# Designing a minibinder against YhbS

How does a small protein grip a surface that is part strand and part helix? This site on YhbS, a putative N-acetyltransferase from Litoreibacter, mixes backbone groups, nonpolar side chains and charges. A binder has to cover nonpolar surface while compensating the polar groups it takes out of water.

Target sequence: MANIHITAARPADAKAILPMVHALATHHGDIPRVTEADLERDLSGGWLYGLIARNADGPAGYALLTRQAQAQFGLRGLDLHHLFVQPVAQGSGVGTALLKAAESLATDHGVAYIVIGANPDNEKAHGFYKSQGYDMQQATGQRFRKSLA

Starting binder, 92 residues: MIVFDDVDVSIDVFEDDDGRIVVYRKADDHIYYTPLDEGDTVEIFVLSGGYILVIYTDKNGKTETYLFRARNERSRRVRRRTGRRSVRVYRQ

Structure prediction before any mutation:
């Protein structure tokens, strides 16, 4: 039996998480610019909540979550921003374990909801999230961004 | 044997989308997610004094054992959501 152990990521876990963040970014065609210090800062400051999954071979995956608010309803939620499983650990239940742990983390923080995004063409992910009780949401308005650096 | 003392413990046993039995165990901020393979069994003993004993046995008879002592009776929960014979829950 494959035992998957998941803990909340502490700032000291940034060293173990960073290579996986780089791997996820590379798979998406991004150029990862995040540093260990960036992750340490954001895990310490509560900008990110983290989960790290380990199996017999070591770090097997991670999740990063960010806070949201729907102020007009007085609701707080978490956005499951990253969910990553090492290629060698895929099919062993790590992704489901991380999703369940993210939901547990959200419950422990007393928030009203958890959301996750998936690429429009990732039908496997869509089917999986629906099977886990997630409802697909309608897209809302355009978002505009201004760089402040 | 792995021991967790003075914890808030939650154990949930269910079937995943692929029909595998999963034992989800949370002891404070530690989560163990254990899908059972074919031929594996799990026995969960809910004992007096706030103890929960979990014994996994694989198809070859090899065991893994976990002992949890809950902070109090309200700090433990065991929920079985499958009727599969490979899962047994004993309550004292």
């Amino acid at each position: 039996m494959a035992n998957i152990h998941i803990t909340a990521a502490r700032p000291a876990d940034a060293k173990a998480i960073l290579p996986m963040v780089h791997a996820l970014a590379t798979h998406h065609g991004d150029i990862p610019r995040v540093t260990e210090a960036d992750l340490e800062r954001d895990l310490s400051g509560g900008w990110l909540y983290g989960l790290i999954a380990r199996n017999a071979d070591g770090p097997a995956g991670y999740a990063l979550l960010t806070r949201q608010a729907q102020a007009q309803f007085g609701l707080r939620g978490l956005d499951l921003h990253h969910l990553f499983v090492q290629p060698v650990a895929q099919g062993s239940g790590v992704g489901t374990a991380l999703l369940k742990a993210a939901e547990s983390l959200a419950t422990d923080h007393g928030v009203a909801y958890i959301v996750i995004g998936a690429n429009p063409d990732n039908e496997k992910a869509h089917g999986f999230y629906k099977s886990q009780g997630y409802d697909m949401q309608q897209a809302t308005g355009q978002r505009f961004r201004k760089s402040l650096a | 044997m792995i021991v967790f003392d003075d914890v808030d413990v939650s154990i949930d046993v269910f079937e995943d989308d692929d029909g595998r039995i999963v034992v989800y165990r949370k002891a404070d901020d530690h989560i163990y997610y254990t899908p059972l393979d074919e031929g594996d069994t799990v026995e969960i003993f809910v004992l007096s004094g706030g103890y929960i004993l979990v014994i996994y046995t694989d198809k070859n008879g090899k065991t893994e054992t976990y002992l949890f002592r809950a902070r109090n009776e309200r700090s433990r929960r065991v929920r079985r959501r499958t009727g599969r014979r490979s899962v047994r829950v004993y309550r004292q």

All structures and binding outcomes here are computed, and none is measured. Each mutant changes a binder residue and is compared with the working design, the best one so far.

## 1. Asp17Asn

Q: What happens when Asp17Asn removes a charge from a binder loop?

A: Predicted binding is about the same, and Asp17 stays. Aspartate hydrogen-bonds to target Ser131 and Gln132, whereas asparagine bonds only to the serine. Neither the charge nor the lost bond appears essential.

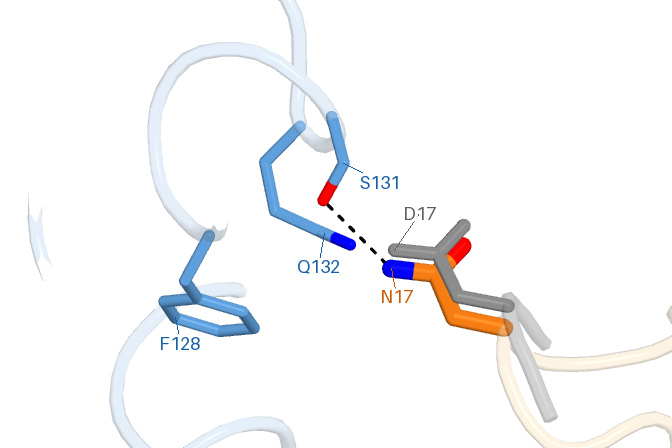
Asp17Asn, with the old side chain gray, the new one orange, and target Phe128, Ser131 and Gln132 blue. Each close-up shows one of several predicted models, with close polar atoms joined by dashes; the text goes by what most predictions agree on, which may be fewer bonds.

## 2. His30Glu

Q: How does His30Glu, on binder strand 4, fare?

A: It is predicted to impair binding. Glutamate still hydrogen-bonds to and rests against target His5, but loses histidine's packing with target Thr7. Elsewhere, binder Arg25 loses its hydrogen bond to target Asn3.

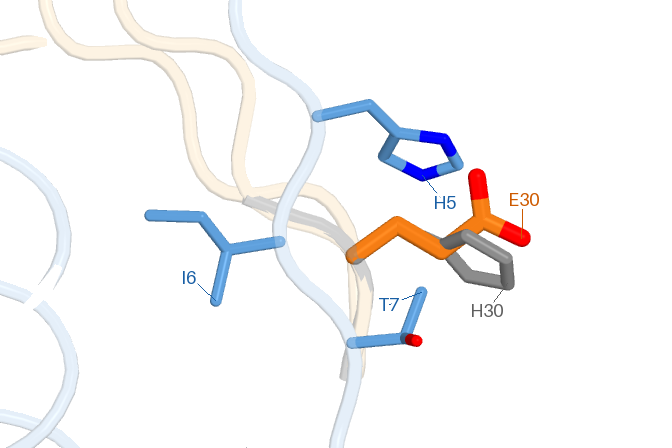
His30Glu beside target His5, Ile6 and Thr7.

## 3. His30Asn

Q: What about a neutral amide there, His30Asn?

A: This too is computed to be unfavorable, so His30 stays. Asparagine keeps the hydrogen bond to target His5 but packs against neither it nor target Thr7, and binder Arg25 again loses its bond. Together, these mutants suggest that the ring covers surface that a hydrogen bond alone cannot make up for.

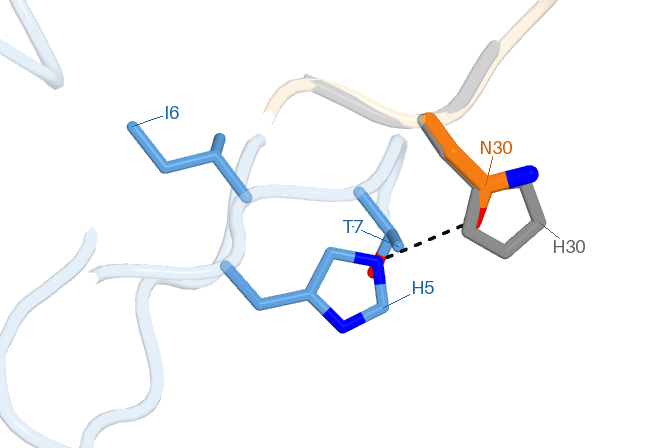
His30Asn beside target His5, Ile6 and Thr7.

## 4. Arg25Gln

Q: What follows when Arg25Gln shortens and neutralizes a side chain on strand 3?

A: Binding is predicted to improve greatly, and this mutant becomes the working design. Arginine hydrogen-bonds to target Asn3, while glutamine has no lasting target contact. Binder Thr34 also switches from hydrogen bonding with that asparagine to packing against it. These contacts do not explain so large a gain.

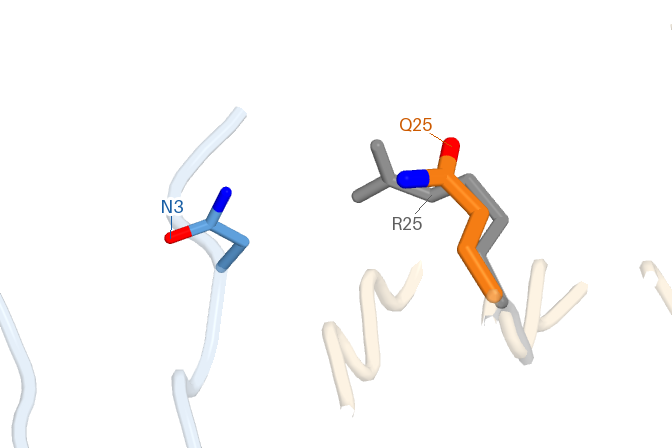
Arg25Gln near target Asn3.

## 5. Thr34Pro

Q: How does strand 4 respond to Thr34Pro?

A: The change is computed to be strongly unfavorable and is dropped. Threonine lies against target Met1 and Asn3, but the mutant cannot be placed reliably on the target. Proline lacks a backbone NH and restricts backbone angles, so it plausibly distorts this strand, which pairs with the target's own.

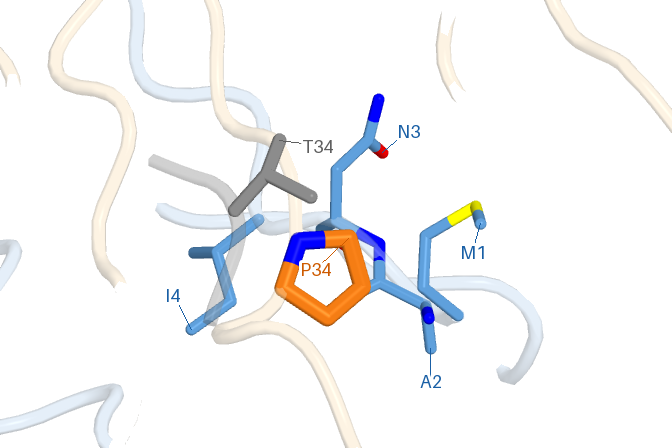
Thr34Pro laid onto the earlier design's pose, with target Met1, Ala2, Asn3 and Ile4.

## 6. Phe14Asp

Q: What does Phe14Asp do by trading a ring for a carboxylate on strand 2?

A: It is predicted to impair binding severely, so Phe14 stays. The ring rests against target Lys100, whereas aspartate finds no stable partner. Binder Asp17 also loses its bonds to target Ser131 and Gln132, and binder Tyr33 leaves target Thr96. The lysine seems to offer this position its hydrocarbon stem more than its charge.

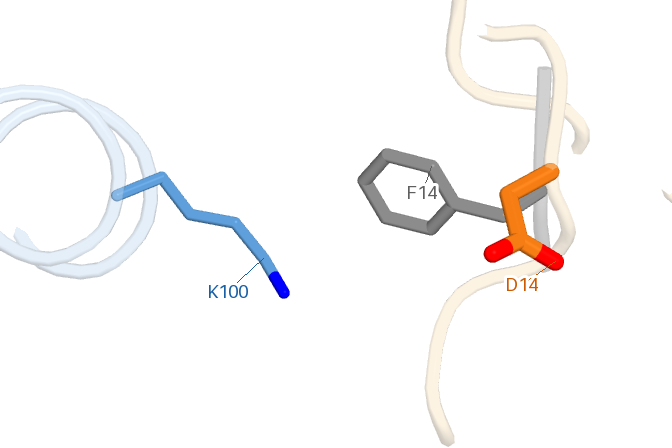
Phe14Asp beside target Lys100.

## 7. Tyr33Ile

Q: What is the effect of a branched aliphatic residue on strand 4, Tyr33Ile?

A: The computed effect is very unfavorable, and Tyr33 remains. The backbone hydrogen bond with target Ile4 survives, as does packing with target Ala97, but packing with target Ile4 and Thr96 goes. A new hydrogen bond from binder Tyr24 to target Ser104 does not compensate. Isoleucine probably cannot span what the ring covers.

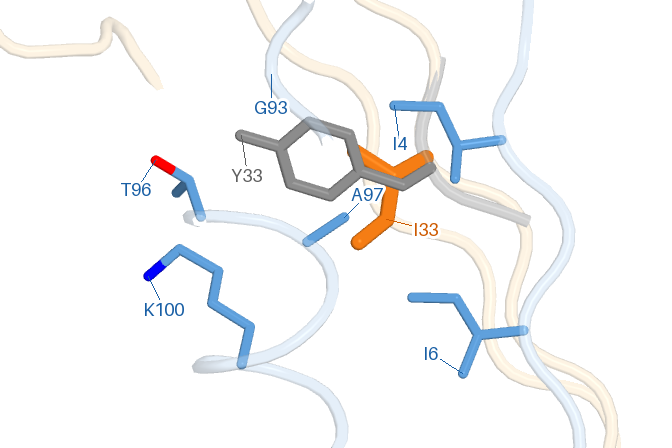
Tyr33Ile among target Ile4, Ile6, Gly93, Thr96, Ala97 and Lys100.

## 8. Glu64Leu

Q: Does Glu64Leu, making a strand 7 position nonpolar, matter?

A: It is computed to be roughly neutral and is not kept. Glutamate only grazes target Met1 and Asn3, and leucine grazes just the latter. Binder Tyr33 gains packing with target Lys100, without evident benefit.

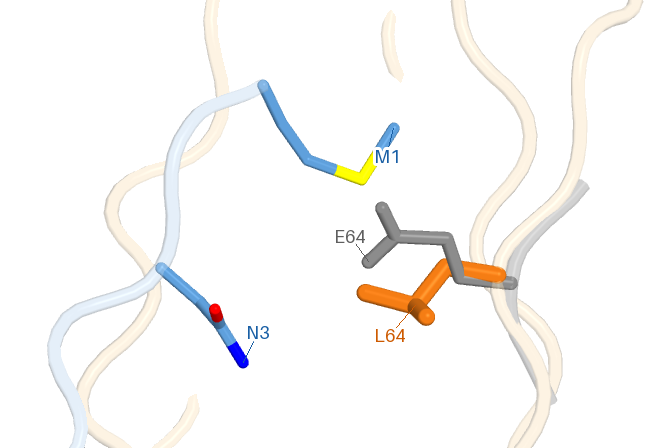
Glu64Leu near target Met1 and Asn3.

## 9. Tyr24Phe

Q: What comes of removing a hydroxyl from strand 3 with Tyr24Phe?

A: The change is predicted to improve binding and joins the working design. Tyrosine merely brushes target Lys100, Ala101 and Ser104, while phenylalanine settles against the lysine. With no hydroxyl to accommodate, the ring may fit the target helix more closely.

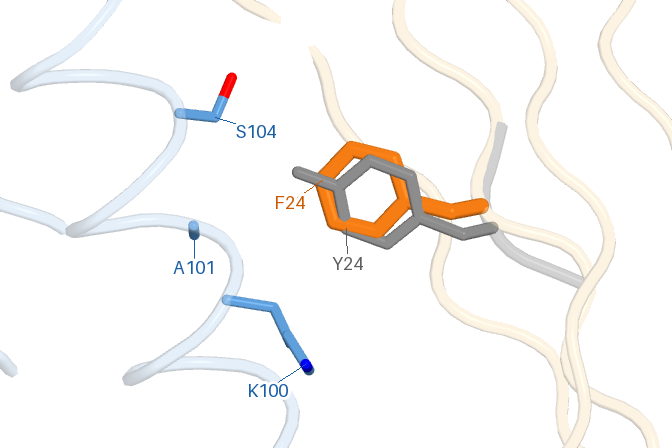
Tyr24Phe beside target Lys100, Ala101 and Ser104.

## 10. Arg80Gln

Q: How does Arg80Gln, on strand 8, compare?

A: Predicted binding hardly moves, and Arg80 stays. Neither side chain makes a persistent target contact. Removing a positive charge is apparently no general route to improvement.

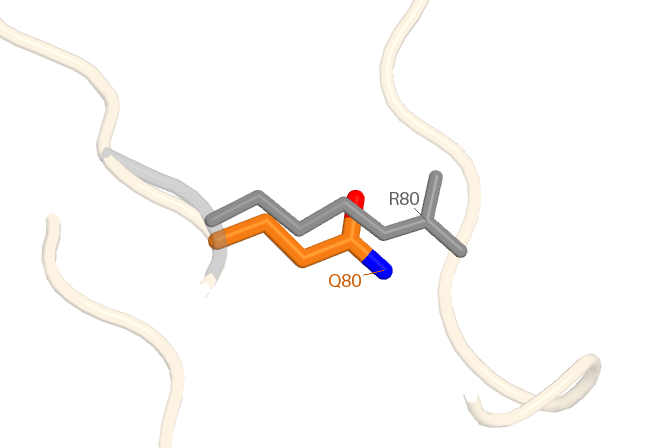
Arg80Gln, with no target residue close enough to be drawn.

## 11. Pro35Ile

Q: What does Pro35Ile do on strand 4?

A: It is computed to be favorable and is carried forward. Proline scarcely reaches target Ala2, but isoleucine forms a backbone-to-backbone hydrogen bond with it, probably because the new NH extends the strand pairing. Binder Asp37 and Asp40 gain hydrogen bonds to the backbone of target Met1, and binder Thr34 returns from packing to hydrogen bonding with target Asn3.

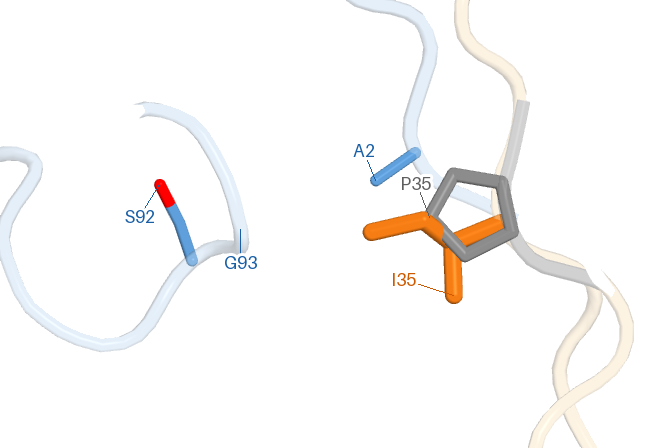
Pro35Ile with target Ala2, Ser92 and Gly93.

## 12. Leu36Met

Q: What about Leu36Met, a more flexible side chain in the adjoining loop?

A: Computed binding is essentially level, so Leu36 remains. Both residues only skim target Met1. A backbone hydrogen bond appears between binder Asp29 and target Ala8 but brings no clear advantage.

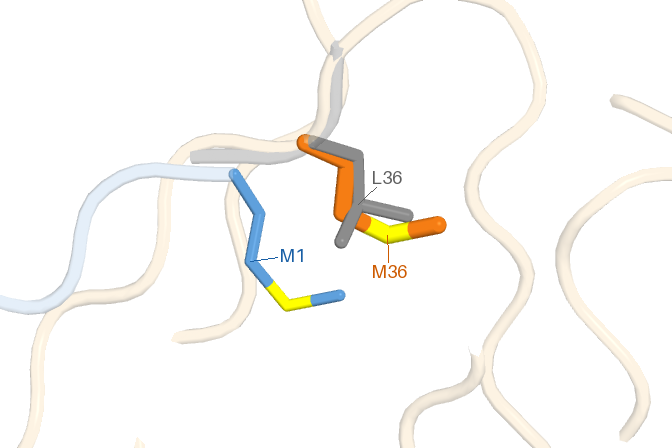
Leu36Met near target Met1.

## 13. Asp17Asn

Q: How does Asp17Asn behave in the present working design?

A: Again it is predicted to make little difference, and it is not adopted. The hydrogen bond to target Ser131 persists and that to target Gln132 disappears, reinforcing the inference that this position needs no charge.

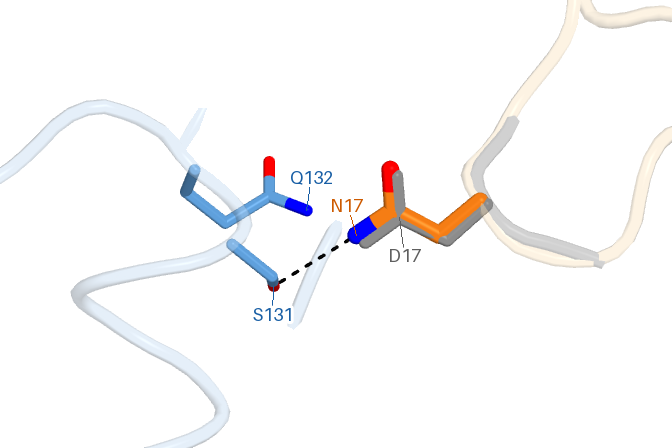
Asp17Asn beside target Ser131 and Gln132.

## 14. Phe24Lys

Q: What happens when Phe24Lys puts a positive charge on strand 3?

A: This is predicted to impair binding sharply, so Phe24 stays. The ring now lies against target Lys100 and Ala101, whereas lysine only grazes target Ser104. Hydrogen bonds from binder Asp17 to target Ser131 and binder Lys26 to target Ser104 vanish. Binder Ile31 and Tyr33 gain packing with target Ile6, but the tyrosine loses it with target Ile4. Lost nonpolar cover is a likely cause, perhaps with repulsion from target Lys100.

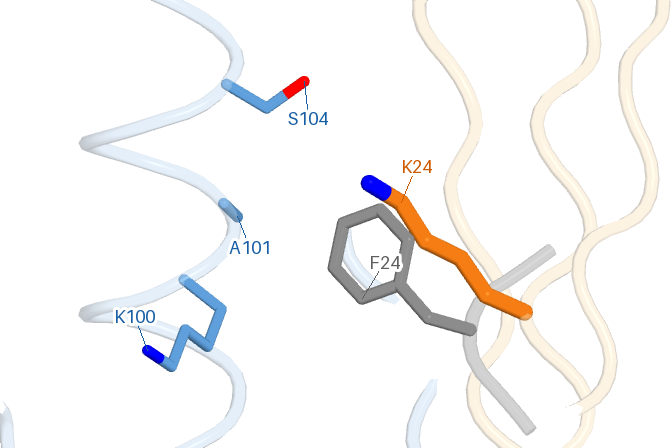
Phe24Lys beside target Lys100, Ala101 and Ser104.

## 15. Asp58Glu

Q: What does lengthening an acid on strand 6, Asp58Glu, do?

A: The computed result is a near tie, and Asp58 stays. Glutamate packs against target Met1, which aspartate hardly touches, but binder Asp40 loses its packing there, so the effects may cancel. Binder Asp29 gains a backbone bond with target Ala8 and binder Ile31 meets target Ile6, without tipping the balance.

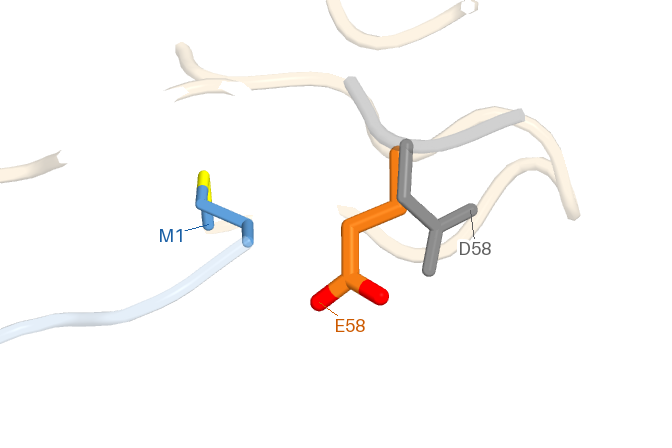
Asp58Glu beside target Met1.

## 16. Tyr33Ile

Q: How does Tyr33Ile fare with binder Phe24 and Ile35 in place?

A: Once more it is computed to be strongly unfavorable and is dropped. Isoleucine keeps the backbone bond and the packing with target Ala97, but trades packing with target Ile4 and Lys100 for target Ile6. Binder His30 leaves target Thr7, and binder Glu64 replaces Tyr66 in bonding to target Asn3. New packing of binder Ile31 with target Ile6 and binder Ile35 with target Gly93 apparently cannot replace the ring.

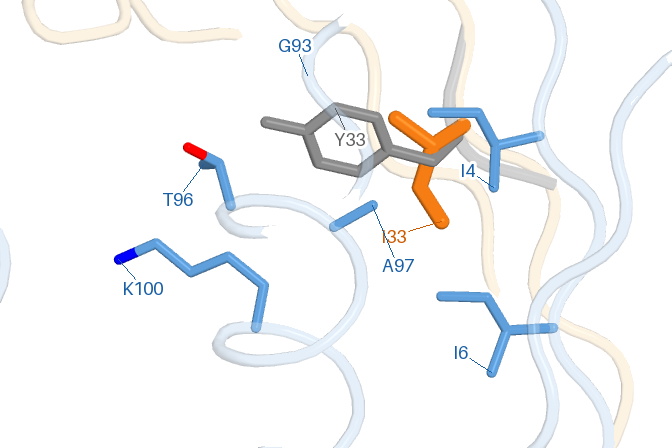
Tyr33Ile among target Ile4, Ile6, Gly93, Thr96, Ala97 and Lys100.

## What the target asks of a binder

The best design is Arg25Gln + Tyr24Phe + Pro35Ile, predicted to bind far better than the start, with a confidently modelled interface.

Final sequence: MIVFDDVDVSIDVFEDDDGRIVVFQKADDHIYYTILDEGDTVEIFVLSGGYILVIYTDKNGKTETYLFRARNERSRRVRRRTGRRSVRVYRQ

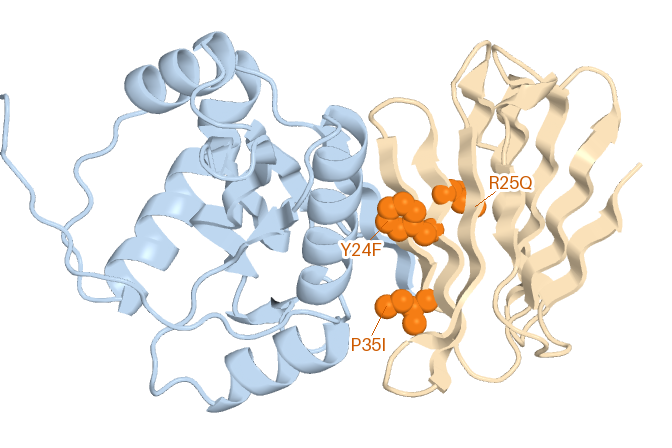
The final complex, with the target pale blue, the binder pale orange and the side chains of Arg25Gln + Tyr24Phe + Pro35Ile as orange spheres.

The predictions favor a binder strand whose residues 31, 33 and 35 pair by their backbones with target Ile6, Ile4 and Ala2. Around it they favor rings: binder Phe14, Phe24 and Tyr33 against the helix bearing target Lys100, and binder His30 by target His5 and Thr7. Glutamine is preferred to arginine at binder position 25, for unclear reasons.

Polar contacts complete the modelled interface, including binder Lys26 with target Ser104 and Asp108, and binder Asp37 and Asp40 with the backbone of target Met1, though no mutant changes these binder residues. The predictions argue against proline at binder positions 34 and 35, and against exchanging the rings for the smaller or charged side chains tried here.